# Design review: a minibinder against a BLUF domain-containing protein

The starting design is an 82-residue minibinder that lays its four strands and a loop against a BLUF domain-containing protein from a Comamonadaceae bacterium.

Target sequence: MIRIIYASTSAEPIMPSLRDILLAADAKNQRLGITGALCHLNGEFVQYLEGPTFAVEDLFKLIAKDPRHTDVKLIERVKIETRYFSRWAMALVTWNDQTKAIFRAFTKSEDLDVHRLDEKSAADFFEALARSDNWHEVPKTSTGAS

Starting binder sequence: SNDKIEILTPKRDEETGFSLLIVKVSPKRAKRVEERLKELLESRGIDLKINYDDVNRWLVVFFRSKDPSILKDIEDLIKSLN

Modelled complex:
Amino acid sequence: MIRIIYASTSAEPIMPSLRDILLAADAKNQRLGITGALCHLNGEFVQYLEGPTFAVEDLFKLIAKDPRHTDVKLIERVKIETRYFSRWAMALVTWNDQTKAIFRAFTKSEDLDVHRLDEKSAADFFEALARSDNWHEVPKTSTGAS
Amino acid sequence: SNDKIEILTPKRDEETGFSLLIVKVSPKRAKRVEERLKELLESRGIDLKINYDDVNRWLVVFFRSKDPSILKDIEDLIKSLN
């Protein structure tokens, strides 16, 4: 398995694009065995993807061509043996006091700026989020096919 | 102005009933909107998780229901609050 963490800039208008991204990610990622999280802040996306190597790589190629965002920057691509978001086809980061404190702890700054996430901090930030209580979302493992 | 309530209405996953809803709403109105959403969904026996994102100004709502009318009823509720 691999994980990919990337940043990008959202195209206008943000609301239709975000809706379509979340809906597509939920349905497609379940079929492909992809799990992950999406972070949106001030028109910037940071996305964490994990799963089968070819599925994640093929998904990232499609993301890089998607006109709904620009300036795609790969932050990290590494082989992994275990998942951080095994229960979620796509988790959405909710910014509250706890998640902001986690972000600030790993970026060592009071500023909420996704450009402060880099190769050294991004994976640890997402691991800390995955361990927190801030995304007790609906489990992906339900038997949707039946 | 910036006080408009706008819904990100997902296509519901018809196989699982999983729904993720994003409602753009100001901090001033967020608690009222949350209370109305809880009232609607809980009155139908639907458990939900709901959190306010105070940076993006979103209510983030997760629930599971195979009721085909639930998303329309949510949309009608949100429209009535504008």

The binder's first two strands lie along the target helix bearing M15, R19, L22 and L23. Its third strand and the following loop meet target T94, W95 and H40, while its fourth strand spans from target L92 to E137 and P139.

All structures and binding effects here come from a predictive model, not from experiments. Each step makes swaps in the reference, the best design up to that point.

## Step 1: W58N

W58N is expected to reduce affinity sharply. Binder W58, on the fourth strand, nestles among target M15, L18, H40 and L92, and with asparagine the model finds no reliable placement for the binder. A small amide probably cannot cover this largely hydrophobic patch as the indole does. W58 stays.

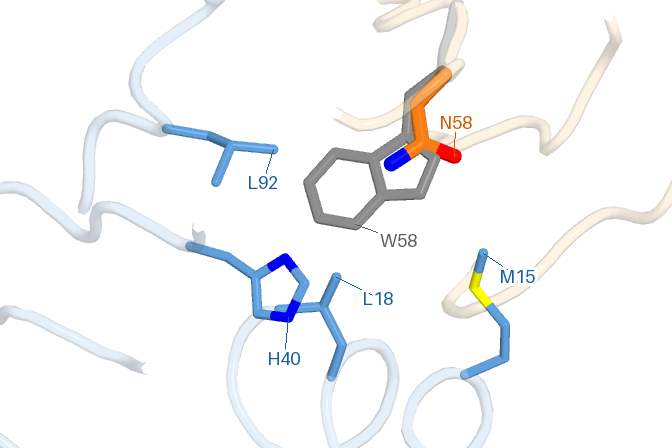
W58N laid onto the earlier pose beside target M15, L18, H40 and L92, with the old side chain gray, the new one orange and target residues blue. Dashes in these pictures mark polar contacts in a single prediction; the discussion ignores those that don't recur across predictions.

## Step 2: L8R and V55Y

With L8R and V55Y together, predicted affinity is far lower. In the reference, binder L8 rests against target M15 and R19, and binder V55 against target L41 and W95. The variant's pose is uncertain. Arginine might be repelled by R19, or tyrosine might crowd the loop, but the effects cannot be separated. Neither swap is kept.

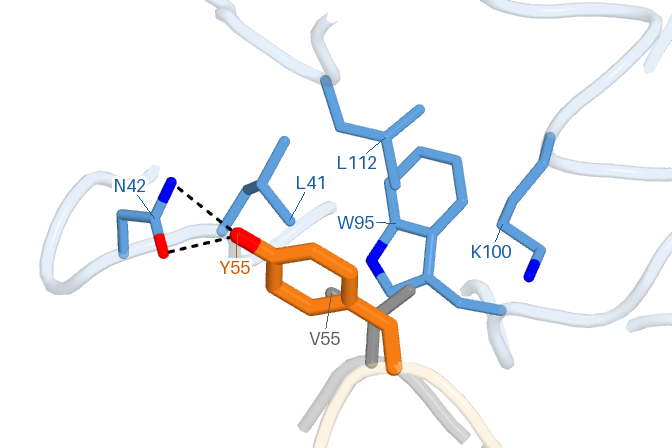
V55Y with target L41, N42, W95, K100 and L112.

## Step 3: D13N and D53N

The calculation disfavors D13N paired with D53N. Binder D13 sits near the like charge of target D26, while binder D53 lies against target T94 and W95 and hydrogen-bonds to the W95 backbone. The variant cannot be placed with confidence. Any relief of repulsion at 13 may be outweighed by a weaker hydrogen bond at 53, though neither swap is isolated. Both aspartates remain.

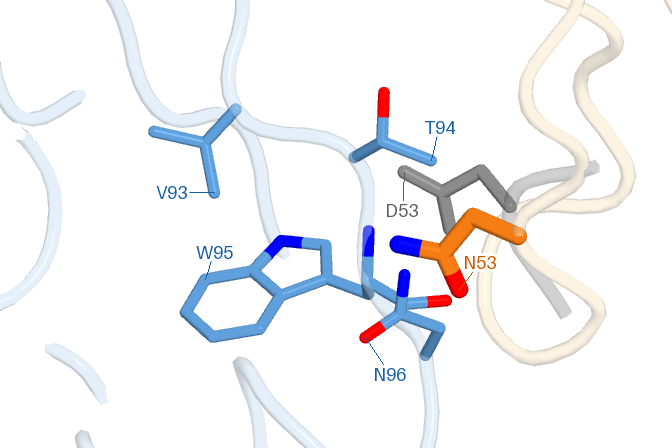
D53N laid onto the earlier pose, with target V93, T94, W95 and N96.

## Step 4: L8M and L20H

L8M with L20H leaves predicted affinity about the same. Methionine at binder position 8 touches target M15 and R19, as leucine does. Histidine at 20, on the second strand, keeps leucine's contact with target L22 and also reaches L23. The preserved contacts may explain the tolerance, and the reference is unchanged.

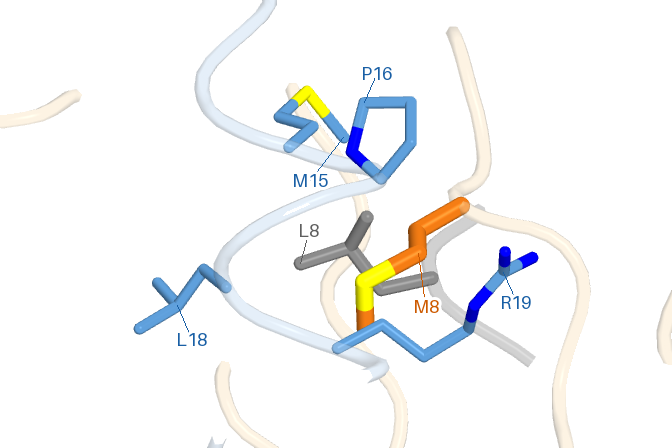
L8M with target M15, P16, L18 and R19.

## Step 5: K11I and F62S

K11I and F62S together are expected to enhance affinity greatly. Binder K11 touches only target L23, whereas isoleucine lies across M15, R19, L22 and L23, plausibly a better match for this mostly nonpolar helix face. On the fourth strand, F62 leans on target E137, while the serine replacing it sits against H136 and hydrogen-bonds to it.

The pose also shifts. Binder K49 gains a salt bridge with target D133 and a hydrogen bond to the W135 backbone, and binder N51 hydrogen-bonds to target H136. Binder D13 and F18 leave target D26, ending the like-charge pairing, and binder L20 leaves target L22. Neither swap can be credited alone, and both enter the reference.

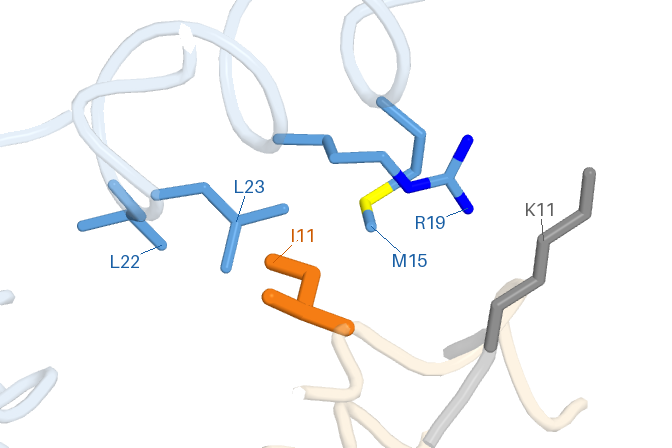
K11I with target M15, R19, L22 and L23, the old binder laid onto the new pose.

## Step 6: P10E

Predicted affinity is higher with P10E. This first-strand position hydrogen-bonds to target R19 through its own backbone both before and after, so its contacts do not explain the gain. Elsewhere, binder T9 and W58 gain contact with target M15. Removing proline may let the strand settle, or the acid may complement R19 at a distance. E10 is carried forward.

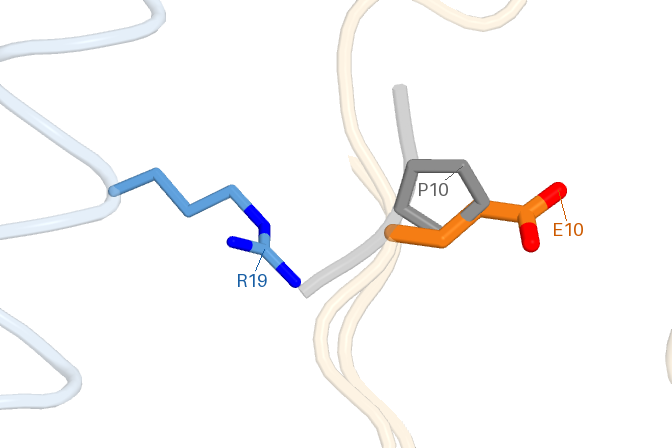
P10E with target R19.

## Step 7: D53M

D53M is strongly disfavored by the calculation. It removes the aspartate that fits against target T94 and W95 and bonds to the W95 backbone, and no dependable pose results. The site appears to need a short, strong hydrogen-bond acceptor, a reading that also fits the paired result with D53N. D53 stays.

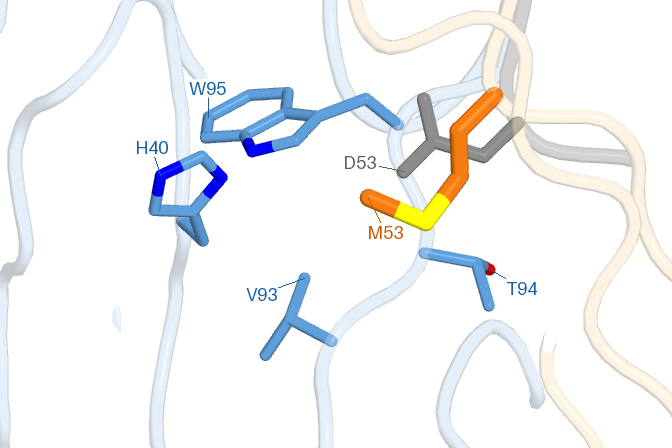
D53M with target H40, V93, T94 and W95.

## Step 8: K49N

K49N lowers predicted affinity. On the binder's third strand, asparagine preserves lysine's hydrogen bond to the target W135 backbone and its contact with H136, but loses the packing and salt bridge with D133. Lysine's reach and positive charge probably suit that acidic neighbor, and the reference keeps it.

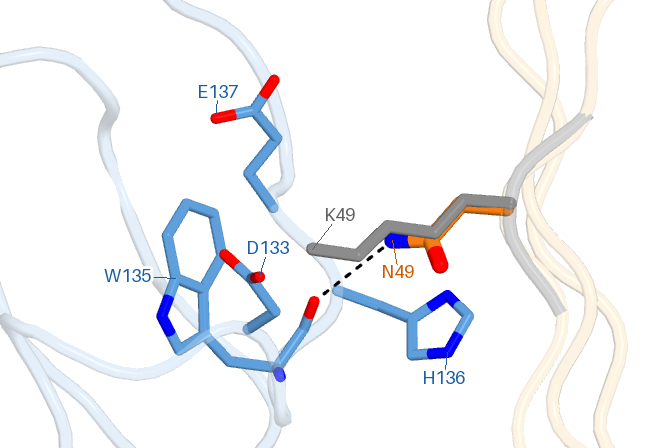
K49N with target D133, W135, H136 and E137.

## Step 9: D54A

The calculation disfavors D54A. The backbone hydrogen bond between this binder loop residue and target W95 survives. Alanine removes both a like-charge approach to target D97 and a salt bridge with K100, so the attraction seems to be worth more than the repulsion costs. D54 is retained.

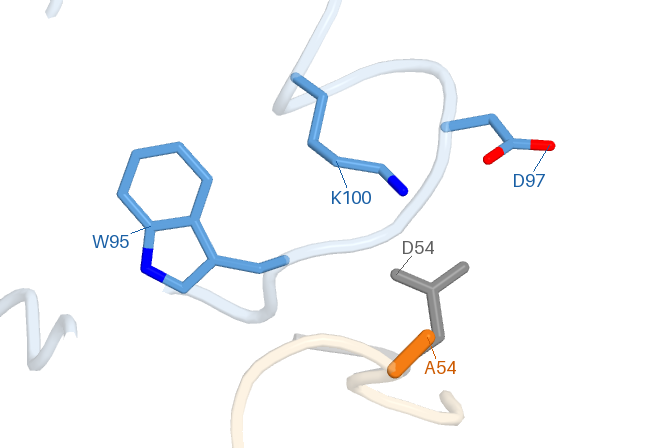
D54A with target W95, D97 and K100.

## Step 10: N51F

N51F is expected to reduce affinity. Binder N51, on the third strand, touches target T94 and H136 and hydrogen-bonds to H136. Phenylalanine loses that bond while extending to target D133 and N134, and binder K49 gains a salt bridge with target E137. Extra contact with polar surroundings apparently does not repay the lost hydrogen bond, so N51 stays.

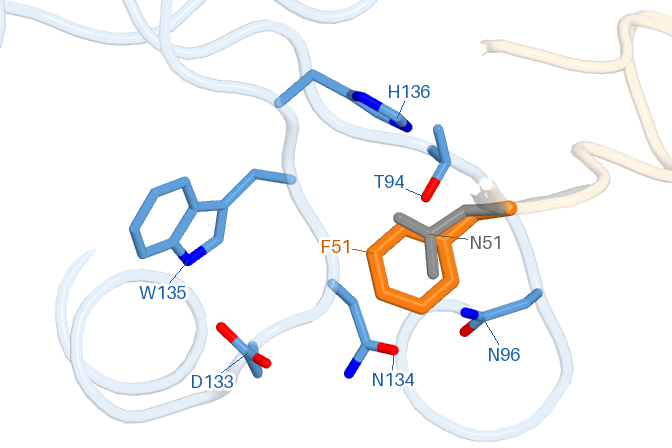
N51F with target T94, N96, D133, N134, W135 and H136.

## Step 11: N56Q

Predicted affinity is much lower with N56Q. Binder N56, in the loop, hydrogen-bonds to both the backbone and side chain of target H40. Glutamine keeps these bonds and adds packing against H40, and binder S62 gains packing against target H136. The contacts do not account for the loss, though the longer side chain might strain the loop. The swap is dropped.

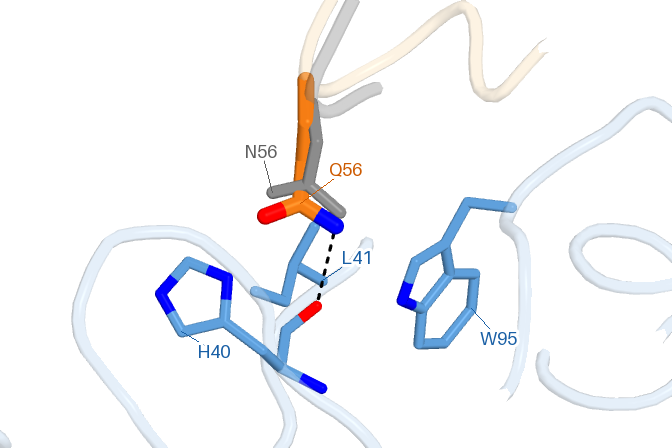
N56Q with target H40, L41 and W95.

## Step 12: V60I

The calculation is essentially indifferent to V60I. On the binder's fourth strand, isoleucine keeps valine's contacts with target L92 and H136, including a hydrogen bond from its backbone to H136, but gives up T94. The extra carbon seems to fit without adding anything, and V60 remains.

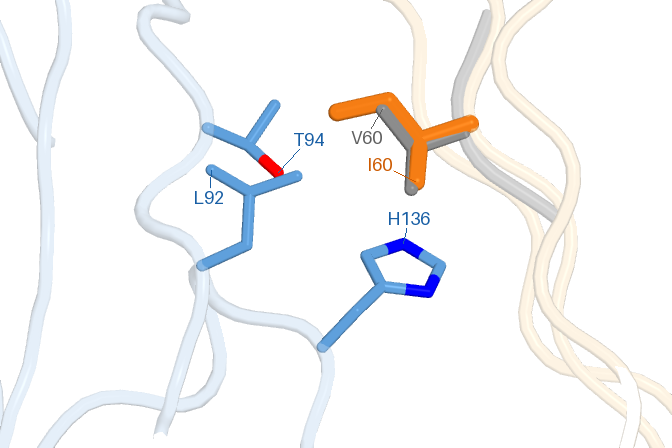
V60I with target L92, T94 and H136.

## Step 13: F18H

F18H is favored by the calculation. Binder F18, on the second strand, rests on target V138 and P139, whereas histidine lies against E137 and P139. Binder I11 and L20 gain contact with target P139, and L20 also with H136, while binder W58 loses target I14. A smaller, more polar ring may suit the nearby glutamate and let this target loop draw closer. H18 joins the reference.

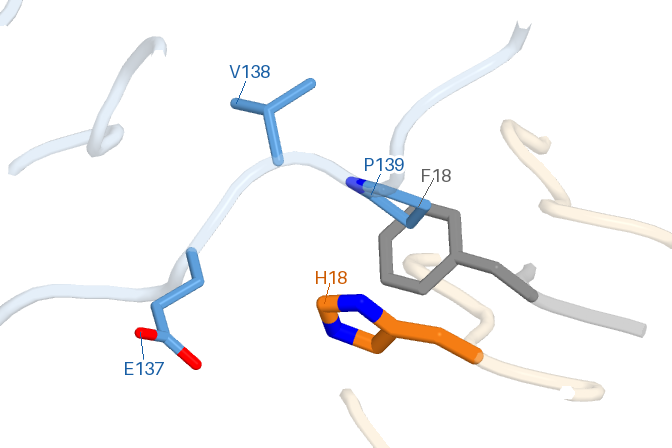
F18H with target E137, V138 and P139.

## Step 14: N56P

N56P is expected to reduce affinity. Proline gives up the hydrogen bonds to target H40 and makes no stable contact of its own. Binder T9 also loses a hydrogen bond to target R19, binder I22 leaves target L92, and binder N51 loses packing against target H136. Since glutamine fares poorly even with the H40 bonds intact, asparagine's precise geometry probably matters. N56 stays.

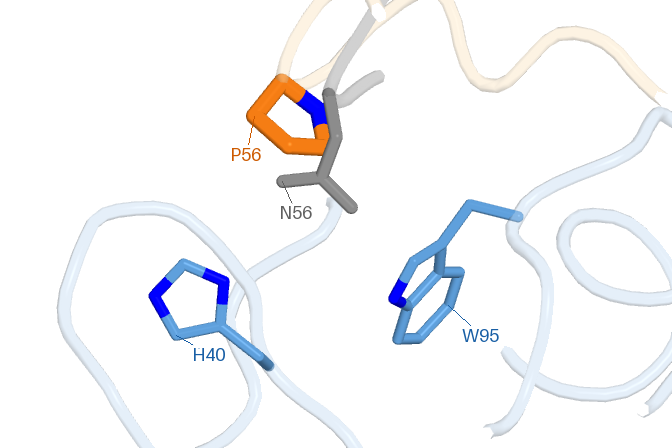
N56P with target H40 and W95.

## Step 15: L20T

Predicted affinity holds roughly level with L20T. Threonine keeps leucine's contact with target P139 and trades the one with H136 for a hydrogen bond to the E137 backbone. Binder N51 gains a bond to the target D133 backbone, while binder I11 loses target L22. These changes seem to offset one another, and L20 remains.

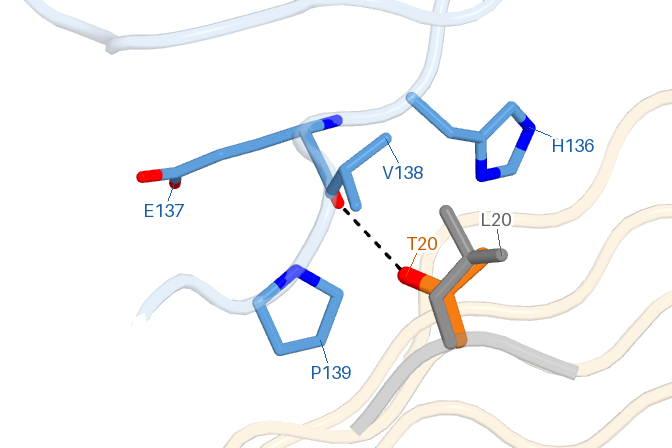
L20T with target H136, E137, V138 and P139.

## Step 16: V55H

V55H makes little difference to predicted affinity. Binder V55 touches target L41, W95 and K100. Histidine keeps L41 and turns toward N42, forming a hydrogen bond there, while binder L20 loses target H136. The new polar contact may compensate for lost packing. The reference keeps valine.

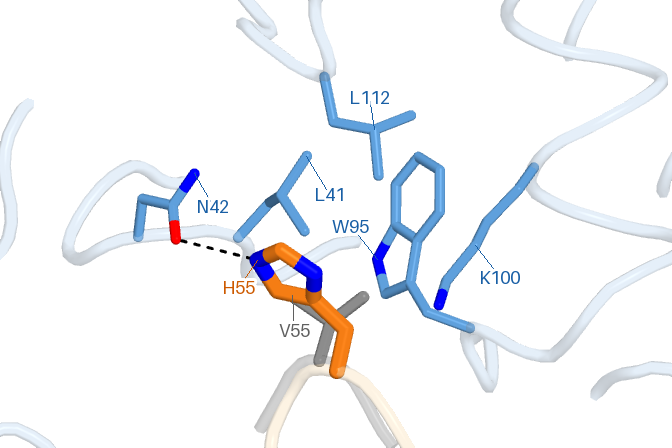
V55H with target L41, N42, W95, K100 and L112.

## Step 17: R12M and K49P

The calculation disfavors R12M combined with K49P. Binder R12, on the first strand, only grazes target P139 and T141, and methionine brushes these and K140 just as lightly. Binder K49 now hydrogen-bonds to the backbone of target D133 and W135 and lies against D133 and H136, whereas proline retains only a faint touch on H136. That loss is the likelier cause, consistent with K49N, though the swaps are not separated. Neither is kept.

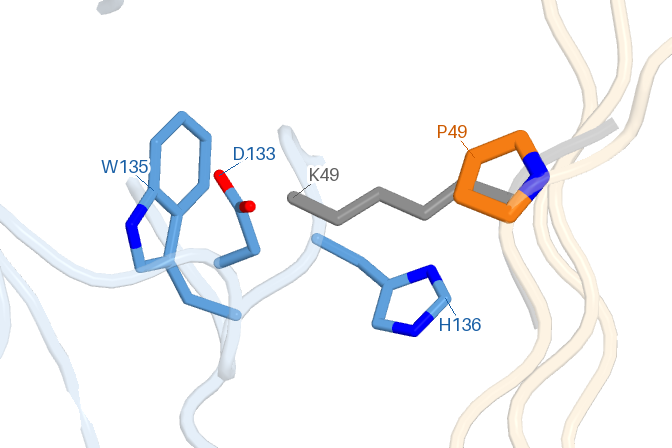
K49P with target D133, W135 and H136.

## The resulting design

The best design is the reference from step 13, carrying P10E, K11I, F18H and F62S. Its predicted affinity is far higher than that of the start, and its interface is modelled with confidence.

Final binder sequence: SNDKIEILTEIRDEETGHSLLIVKVSPKRAKRVEERLKELLESRGIDLKINYDDVNRWLVVSFRSKDPSILKDIEDLIKSLN

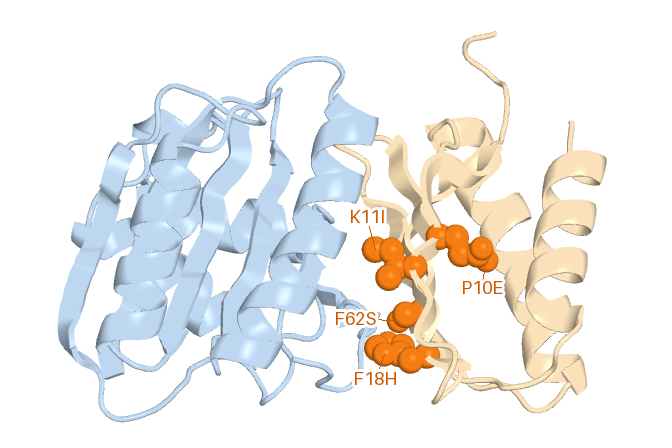
The final complex, with the target pale blue, the binder pale orange and the side chains that differ from the start as orange spheres.

## What this target wants from a binder

The predictions favor a large hydrophobic side chain, binder W58, against target M15, L18 and H40. Around it they favor precise polar contacts: binder D53 to the target W95 backbone, binder D54 to target K100, and binder N56 to target H40. Along the target's D133 to H136 stretch, they favor a long, basic residue at binder position 49 and a hydrogen-bonding one at 51.

The largest predicted gain comes from a pair: nonpolar binder I11 against the target helix and small, polar binder S62 at target H136. The calculation also prefers histidine to phenylalanine at binder position 18, beside target E137 and P139, and glutamate to proline at 10. Binder positions 20, 55 and 60 tolerate threonine, histidine and isoleucine respectively, without clear gain.

The swaps to avoid, by these predictions, are a small polar residue at binder position 58, nonpolar replacements at 51, 53 or 54, glutamine or proline at 56, a shorter neutral residue at 49, and L8R combined with V55Y. Added contacts alone are a poor guide, since N51F and N56Q both touch more of the target and both have lower predicted affinity.